The target is the small ribosomal subunit protein uS9 from Bacteria, and the binder is a 74-residue minibinder.

Target sequence: MNTISGRRKEATAVVRLTKGTGVVTVNKKSIDEYFGRDVAKMIVRQPLVLTKNAEAYDVDAKVQGGGSFGQAGAIRLAISKALLEENPELRAELKKAGYLTRDSRVKERKKVGLKKARKSPQFSKR

Starting binder sequence: MEELEEILKELYRIQSEFAQILIELMEEVDKMGLSEETAKKIKRLLDKIKRIFQRGHEAVSDEIEEMIEEAEEQ

The two are predicted to dock like this:
């Protein structure tokens, strides 16, 4: 079972890579049909292009939640993790590009919100 | 709107180009025959630049993405 998950903002994605010719499907639609924005499609393809695997694998993605950019980011993370499982030597490459990094701001954020900071903003830095 | 999307596309293009150049540069540093200390200093600097770039890219792209999504809900 090669189903790998990824999350970005409120979006959750699961992907499966299989050896193929570069076909990317999202929720049973082609990537071009599912994402109306070129930038969302670019995001999804980034790890495949970086690792020179754009025509080596077919991607079957299922995604839910969030907006289109969150969904594209979730799929990107899932694809990056799946590529790493297929070829662990890609770890340095994918990590240097930032495609394996989950949203580090969510992890460090204290949920204080900027809206409560009026006259005496709190230290939120570490 | 279309201007924000073009900026966002450029931000993601630059992210990809930066990653590729950084990977190649790290490999070239290993081939230059430098002392271990000098090679490590260069790689540490490149890692700092990578971290700054990634944080800046994420911050700016997140802002632009939120602006686009909010405009579409109106």
């Amino acid at each position: 079972m090669n189903t790998i998950s990824g999350r970005r903002k409120e979006a959750t994605a699961v992907v499966r890579l299989t050896k193929g010719t570069g076909v990317v499907t999202v929720n049973k639609k082609s990537i071009d049909e599912y994402f109306g924005r070129d930038v969302a499609k670019m995001i999804v393809r980034q790890p495949l292009v970086l690792t020179k695997n754009a025509e080596a694998y077919d991607v079957d993605a299922k995604v839910q939640g969030g907006g289109s950019f969150g969904q594209a980011g979730a799929i990107r993370l899932a694809i990056s993790k799946a590529l790493l499982e297929e070829n662990p030597e890609l770890r340095a490459e994918l990590k240097k590009a930032g495609y394996l990094t989950r949203d580090s701001r969510v992890k460090e954020r204290k949920k204080v919100g900027l809206k409560k900071a009026r006259k005496s903003p709190q230290f939120s830095k570490r | 709107m279309e201007e924000l999307e073009e900026i966002l596309k450029e931000l993601y293009r630059i992210q990809s180009e930066f990653a590729q150049i950084l990977i190649e540069l790290m490999e070239e540093v290993d081939k230059m025959g430098l002392s271990e200390e000098t090679a490590k200093k260069i790689k540490r600097l490149l890692d700092k630049i990578k971290r700054i770039f990634q944080r800046g890219h994420e911050a700016v792209s997140d802002e632009i993405e939120e602006m686009i999504e909010e405009a579409e809900e109106q």

Everything below, from the structures to the verdict on each variant, comes from computed predictions of the interface and not from measured affinities, so whether any of these designs really binds is unknown.

Round 1 made two substitutions near the end of the binder's helix 2, I68E and E69D. In the starting design, both I68 and E69 packed against the target's F69. The double variant was a far poorer predicted binder, so the starting design remained the current lead. The model no longer placed this variant confidently against the target, so its new contacts can't be read. A likely factor is that I68E put a charge where a greasy side chain had met an aromatic ring, but E69D changed at the same time and the two can't be separated.

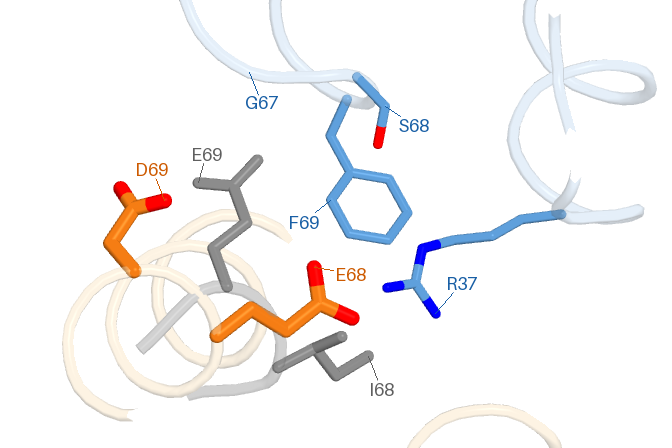
Close-up of I68E and E69D laid onto the earlier design's pose, with the old side chains gray, the new ones orange, and the target's R37, G67, S68 and F69 blue. In every panel, a dashed line is a polar contact in that particular model; the description keeps to bonds found in a majority of the models.

Round 2 moved to helix 1 with L8D and S16T. L8 packed on the target's V39 and F69, while S16 hydrogen-bonded to the target's Q46 and Y99. The pair was expected to reduce affinity by a large margin, and neither substitution was kept. D8 still touched V39 but lost F69, and T16 kept Q46 but lost Y99. The binder's E58 also lost its salt bridge with the target's R8. The likeliest reason is L8D, since a charged side chain is poorly suited to a greasy patch, though S16T may have contributed.

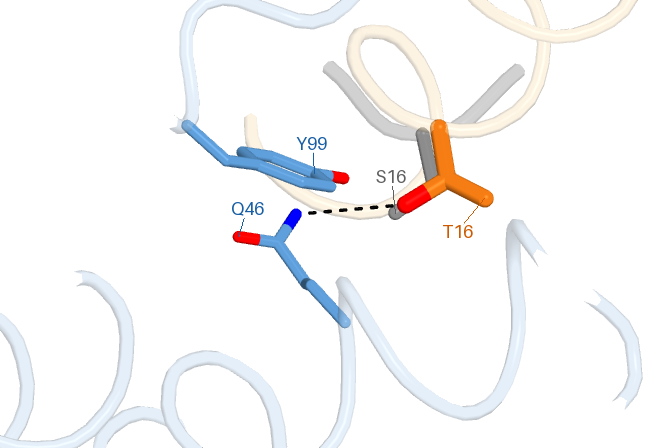
Close-up of S16T, with the target's Q46 and Y99.

Round 3 paired L22R on helix 1 with E65S on helix 2. L22 packed on the target's K96. E65 made a salt bridge with the target's K9 and also packed on F69. This variant ranked far worse, and the current lead stood. R22 now hydrogen-bonded to the backbone of K96 instead of packing on its side chain, and S65 kept F69 but gave up the salt bridge, although the neighboring E66 picked one up with the same lysine. One plausible reading is that the hydrogen bond did not make up for the lost greasy contact at position 22, but the loss at 65 is tangled up with it.

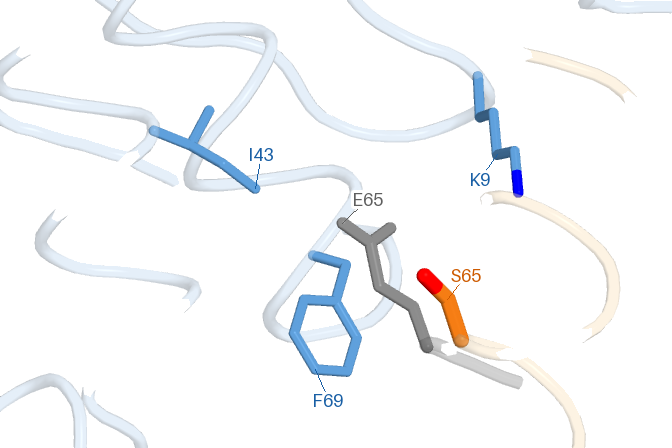
Close-up of E65S, with the target's K9, I43 and F69.

Round 4 tried Q54H and A59R, both on helix 2. Q54 reached the target through a hydrogen bond to the backbone of K96, and A59 had no steady contact with the target. The result was a predicted gain, and both substitutions were carried forward in a new current lead. H54 kept the hydrogen bond to K96's backbone and added packing on the target's A97 and G98, while R59 still touched nothing steadily. S16 lost its hydrogen bond to Y99 along the way. The broader contact of the histidine ring probably helped, but no variant tested it apart from A59R.

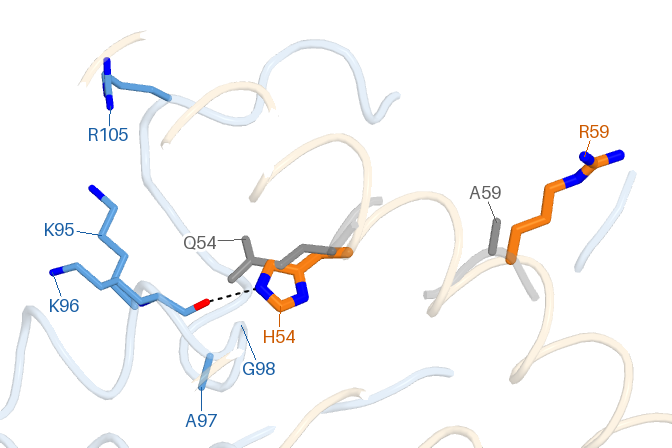
Close-up of Q54H and A59R, with the target's K95, K96, A97, G98 and R105.

Round 5 combined K9Y and M26H, both on helix 1. The binder's K9 formed a salt bridge with the target's D38 and packed on V39 and M42, while M26 packed on K96. The double variant was predicted to bind better than the current lead and replaced it, so K9Y and M26H joined Q54H and A59R. Y9 gave up the salt bridge but packed on D38, V39 and M42, and H26 still packed on K96. An aromatic side chain plausibly suits the greasy surface of V39 and M42 better than lysine does, though M26H might share the credit.

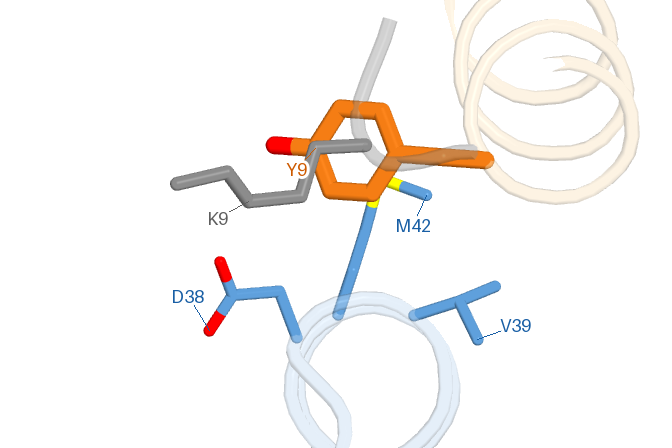
Close-up of K9Y, with the target's D38, V39 and M42.

Round 6 tested K50R and E66D on helix 2. K50 packed on the target's K96, and E66 sat close to the target's K107 without making much of it. The variant came out level with the current lead in the predictions, so neither substitution was adopted. D66 gained salt bridges with the target's K9 and K107, while R50 packed on K95 and K96 but also put its positive charge near that of K95. The new attraction and the new repulsion may have offset each other.

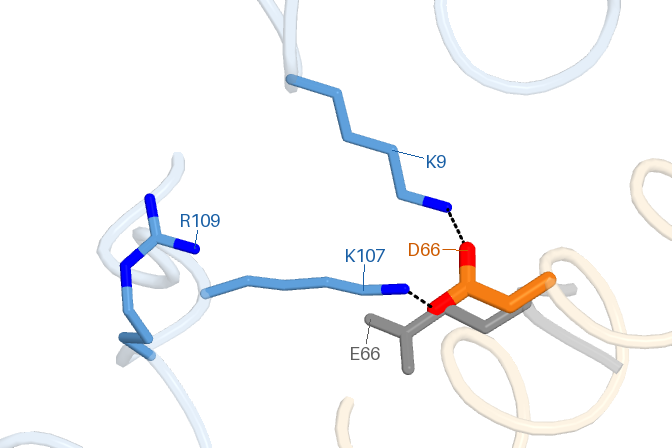
Close-up of E66D, with the target's K9, K107 and R109.

Round 7 returned to the end of helix 2 with I68V and E72D. I68 packed on the target's F69, and E72 made a salt bridge with the target's R37. It was a large predicted loss, and the current lead was unchanged. The model again lost confidence in how the binder sat, leaving no contacts to compare. Both substitutions shortened a side chain while keeping its character, so reduced reach is a reasonable guess, but the data don't say which one mattered more.

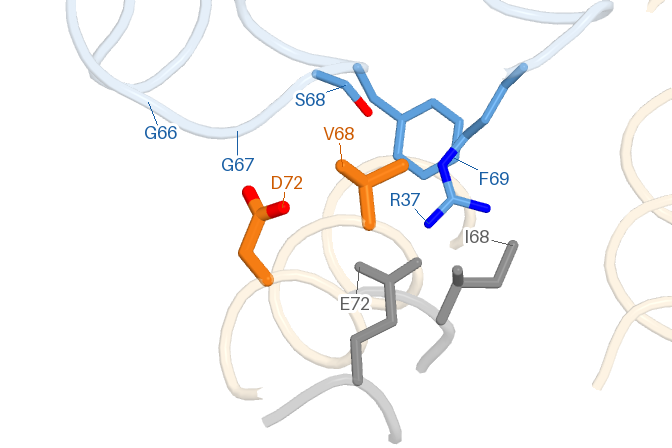
Close-up of I68V and E72D laid onto the earlier design's pose, with the target's R37, G66, G67, S68 and F69.

Round 8 put K50R together with E72S, again on helix 2. K50 packed on the target's K96, and E72 held its salt bridge with R37. This pair ranked about the same as the current lead and was not carried forward. S72 replaced the salt bridge with a hydrogen bond to R37, and E69 picked up contacts with the target's G67 and the backbone of S68. R50 packed on K95 and K96, with its charge near K95's. The retained polar contact at R37 may explain why losing the glutamate's charge cost so little.

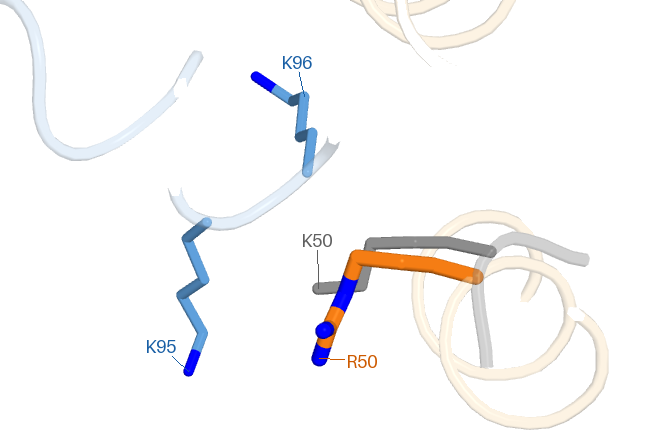
Close-up of K50R, with the target's K95 and K96.

Round 9 changed two helix 1 positions, S16K and L22D. S16 hydrogen-bonded to the target's Q46, and L22 packed on K96. The variant was expected to bind much more weakly, so the current lead held. K16 lost Q46 and only grazed the target's V49, while D22 had little contact left with K96, even though their charges are opposite. Elsewhere, Q15 lost its hydrogen bond to R76 and H54 lost its packing on G98. The loss of leucine's greasy bulk at 22 fits both this result and the earlier one with arginine, although each came with a second substitution.

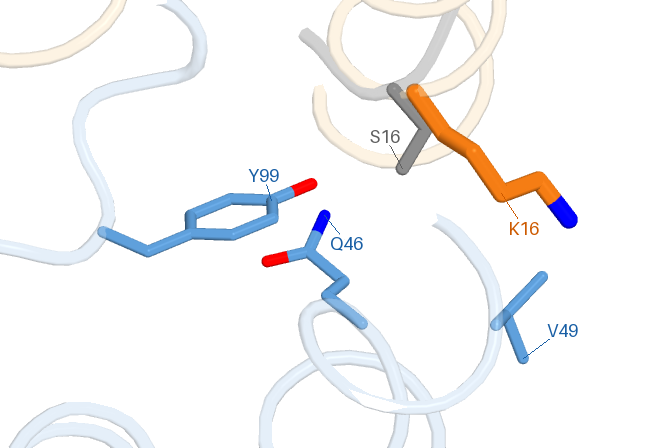
Close-up of S16K, with the target's Q46, V49 and Y99.

Round 10 tried Y12W and I23H on helix 1. Y12 packed on the target's V39, M42 and I43, and its backbone hydrogen-bonded to Q46. I23 packed on L50, E93 and K96. The outcome was a far poorer predicted binder, and neither substitution was kept. W12 held all of Y12's contacts and added R76, whereas H23 kept only E93. The contacts at position 12 therefore don't explain the drop. The loss of greasy contact at 23 is the more visible candidate, but the trial doesn't isolate it.

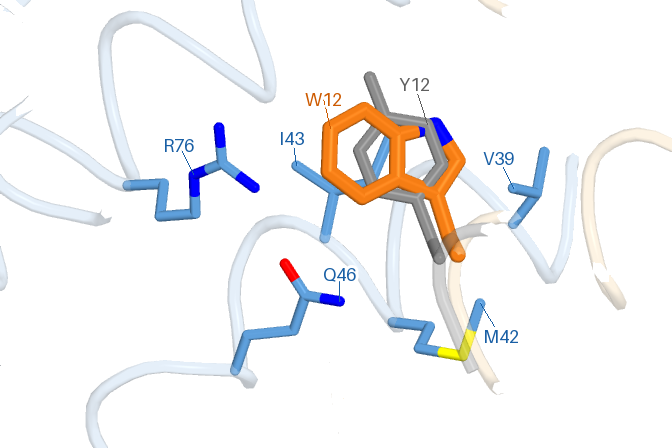
Close-up of Y12W, with the target's V39, M42, I43, Q46 and R76.

Round 11 revisited two positions changed earlier, with H26F on helix 1 and R59E on helix 2. H26 packed on the target's K96, and R59 had no steady contact. The predictions put this variant on a par with the current lead, which stayed in place. F26 packed on K96 just as H26 had, and E59 still touched nothing steadily. With the contacts unchanged, a flat result is no surprise, even with the charge at 59 reversed.

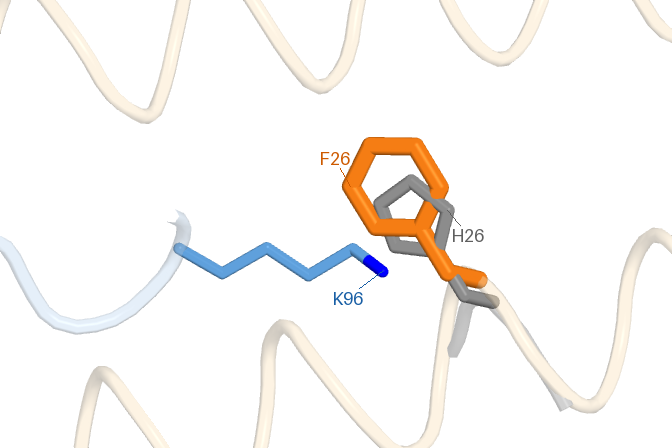
Close-up of H26F, with the target's K96.

Round 12 made E5D and R13M on helix 1. E5 both packed on and formed a salt bridge with the target's R37, while R13 only brushed M42. Predicted binding was essentially unchanged, and the current lead kept E5 and R13. D5 preserved the salt bridge but lost the packing, and M13 now packed on M42. A small loss and a small gain may have cancelled out.

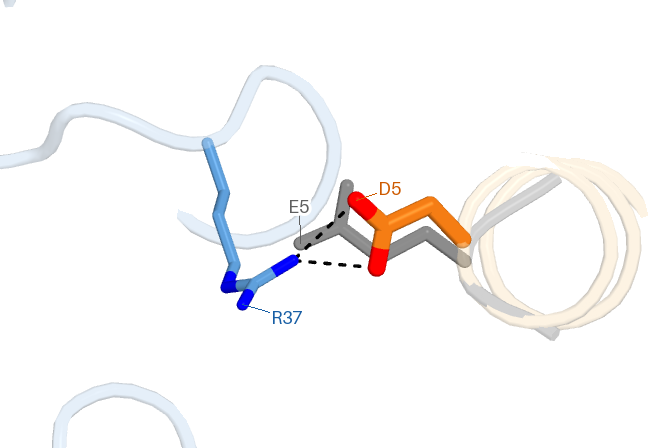
Close-up of E5D, with the target's R37.

Round 13 combined R13Y on helix 1 with K50R on helix 2. R13 had only slight contact with the target's M42, and K50 packed on K96. Once more the variant ranked no differently from the current lead, and it was set aside. Y13 made no more of M42 than the arginine had, and R50 still packed on K96 with its charge near K95's. Position 13 seems to lie at the margin of the interface, where a change of side chain has little to act on.

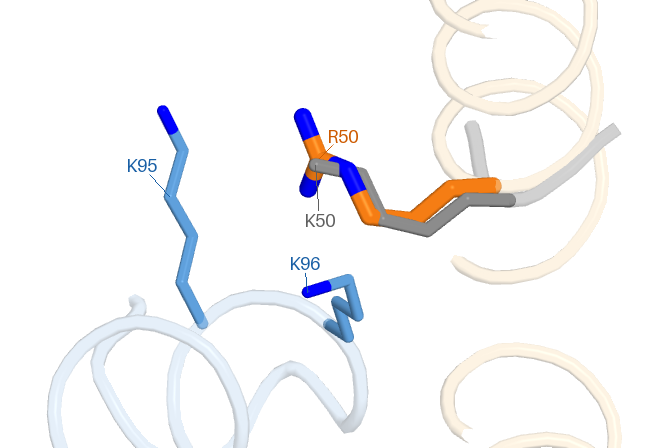
Close-up of K50R, with the target's K95 and K96.

Round 14 introduced A19I on helix 1 and E69D on helix 2. A19 packed on the target's A97, and E69 packed on F69. The pair ranked far worse, so the current lead was retained. No confident placement came out of the model, so the new contacts are unknown. Isoleucine may simply be too large where a small alanine meets another alanine, but E69D was also present, as it had been in an earlier poor result.

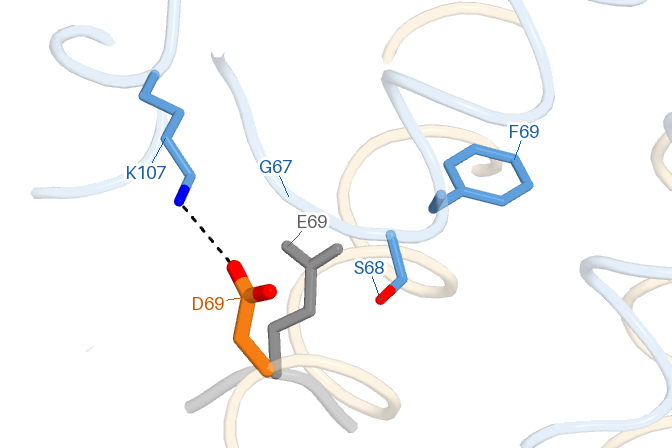
Close-up of E69D, with the target's G67, S68, F69 and K107.

Round 15 tested Y12D on helix 1 with E70M on helix 2. Y12 packed on the target's V39, M42 and I43 and hydrogen-bonded to Q46 through its backbone, while E70 had no steady contact. A large predicted loss followed, and neither substitution was adopted. The model could not settle on a placement for the binder. Swapping an aromatic ring for a small charged group among greasy residues is the likely cause, since E70 had no contact to lose, though E70M can't be ruled out.

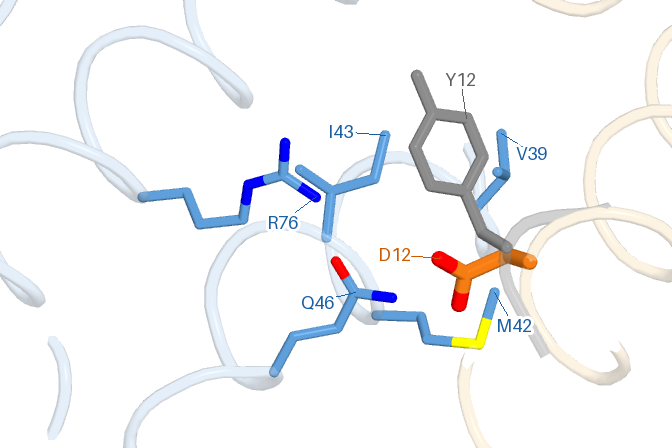
Close-up of Y12D laid onto the earlier design's pose, with the target's V39, M42, I43, Q46 and R76.

Round 16 placed arginine at two helix 1 positions, Y12R and A19R. Y12 had the same greasy contacts and backbone hydrogen bond as before, and A19 packed on the target's A97. This variant was predicted to bind far worse, and the current lead was left as it was. Again there was no reliable placement to read contacts from. A charged side chain in the greasy pocket around 12 and a bulky one at 19 both look unfavorable, and the result doesn't separate them.

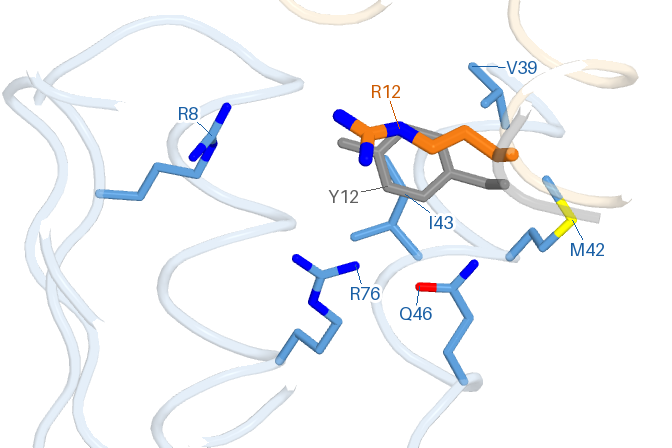
Close-up of Y12R, with the target's R8, V39, M42, I43, Q46 and R76.

The best design overall is therefore the one that emerged from round 5, carrying K9Y, M26H, Q54H and A59R. It ranks better than the starting design, with a confidently predicted interface.

Final binder sequence: MEELEEILYELYRIQSEFAQILIELHEEVDKMGLSEETAKKIKRLLDKIKRIFHRGHERVSDEIEEMIEEAEEQ

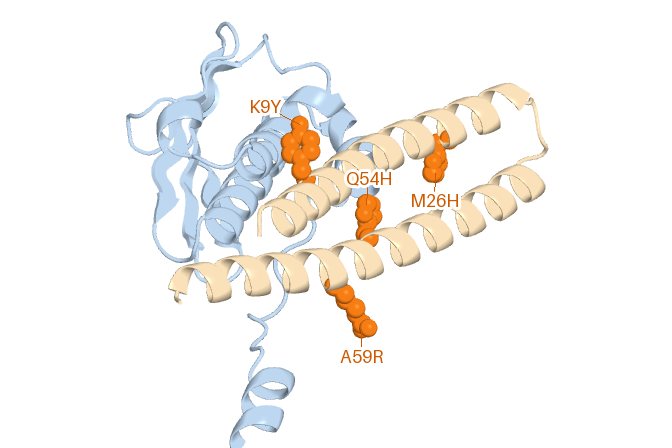
The whole final complex, with the target pale blue, the binder pale orange, and the side chains that differ from the start shown as orange spheres.

For this target, the predictions favor a greasy stripe along helix 1. L8, Y9 and Y12 cover the target's V39, M42 and I43, with L8 also reaching F69, and I23 and L22 continue the stripe toward L50 and K96. Keep position 12 as tyrosine: tryptophan, aspartate and arginine all appeared in much poorer designs, though always with a partner. Avoid charge at 8 and 22, and keep 19 small, with the same caution about paired substitutions. On helix 2, I68 and E69 meet F69, and every variant that altered either one fell sharply, even with a conservative replacement.

Around that stripe, the target is rich in positive charge, which suits acidic side chains on the binder: E5 and E72 toward R37, E58 and D62 toward R8, and D62 and E65 toward K9. Not every one of these looks equally demanding, since E5D and E72S each appeared in a variant that held level. Histidine at 54 is favored for combining a hydrogen bond to K96's backbone with packing on A97 and G98. Positions 13, 50 and 59 tolerated the changes tried in the level variants, so they look like poor places to seek large gains.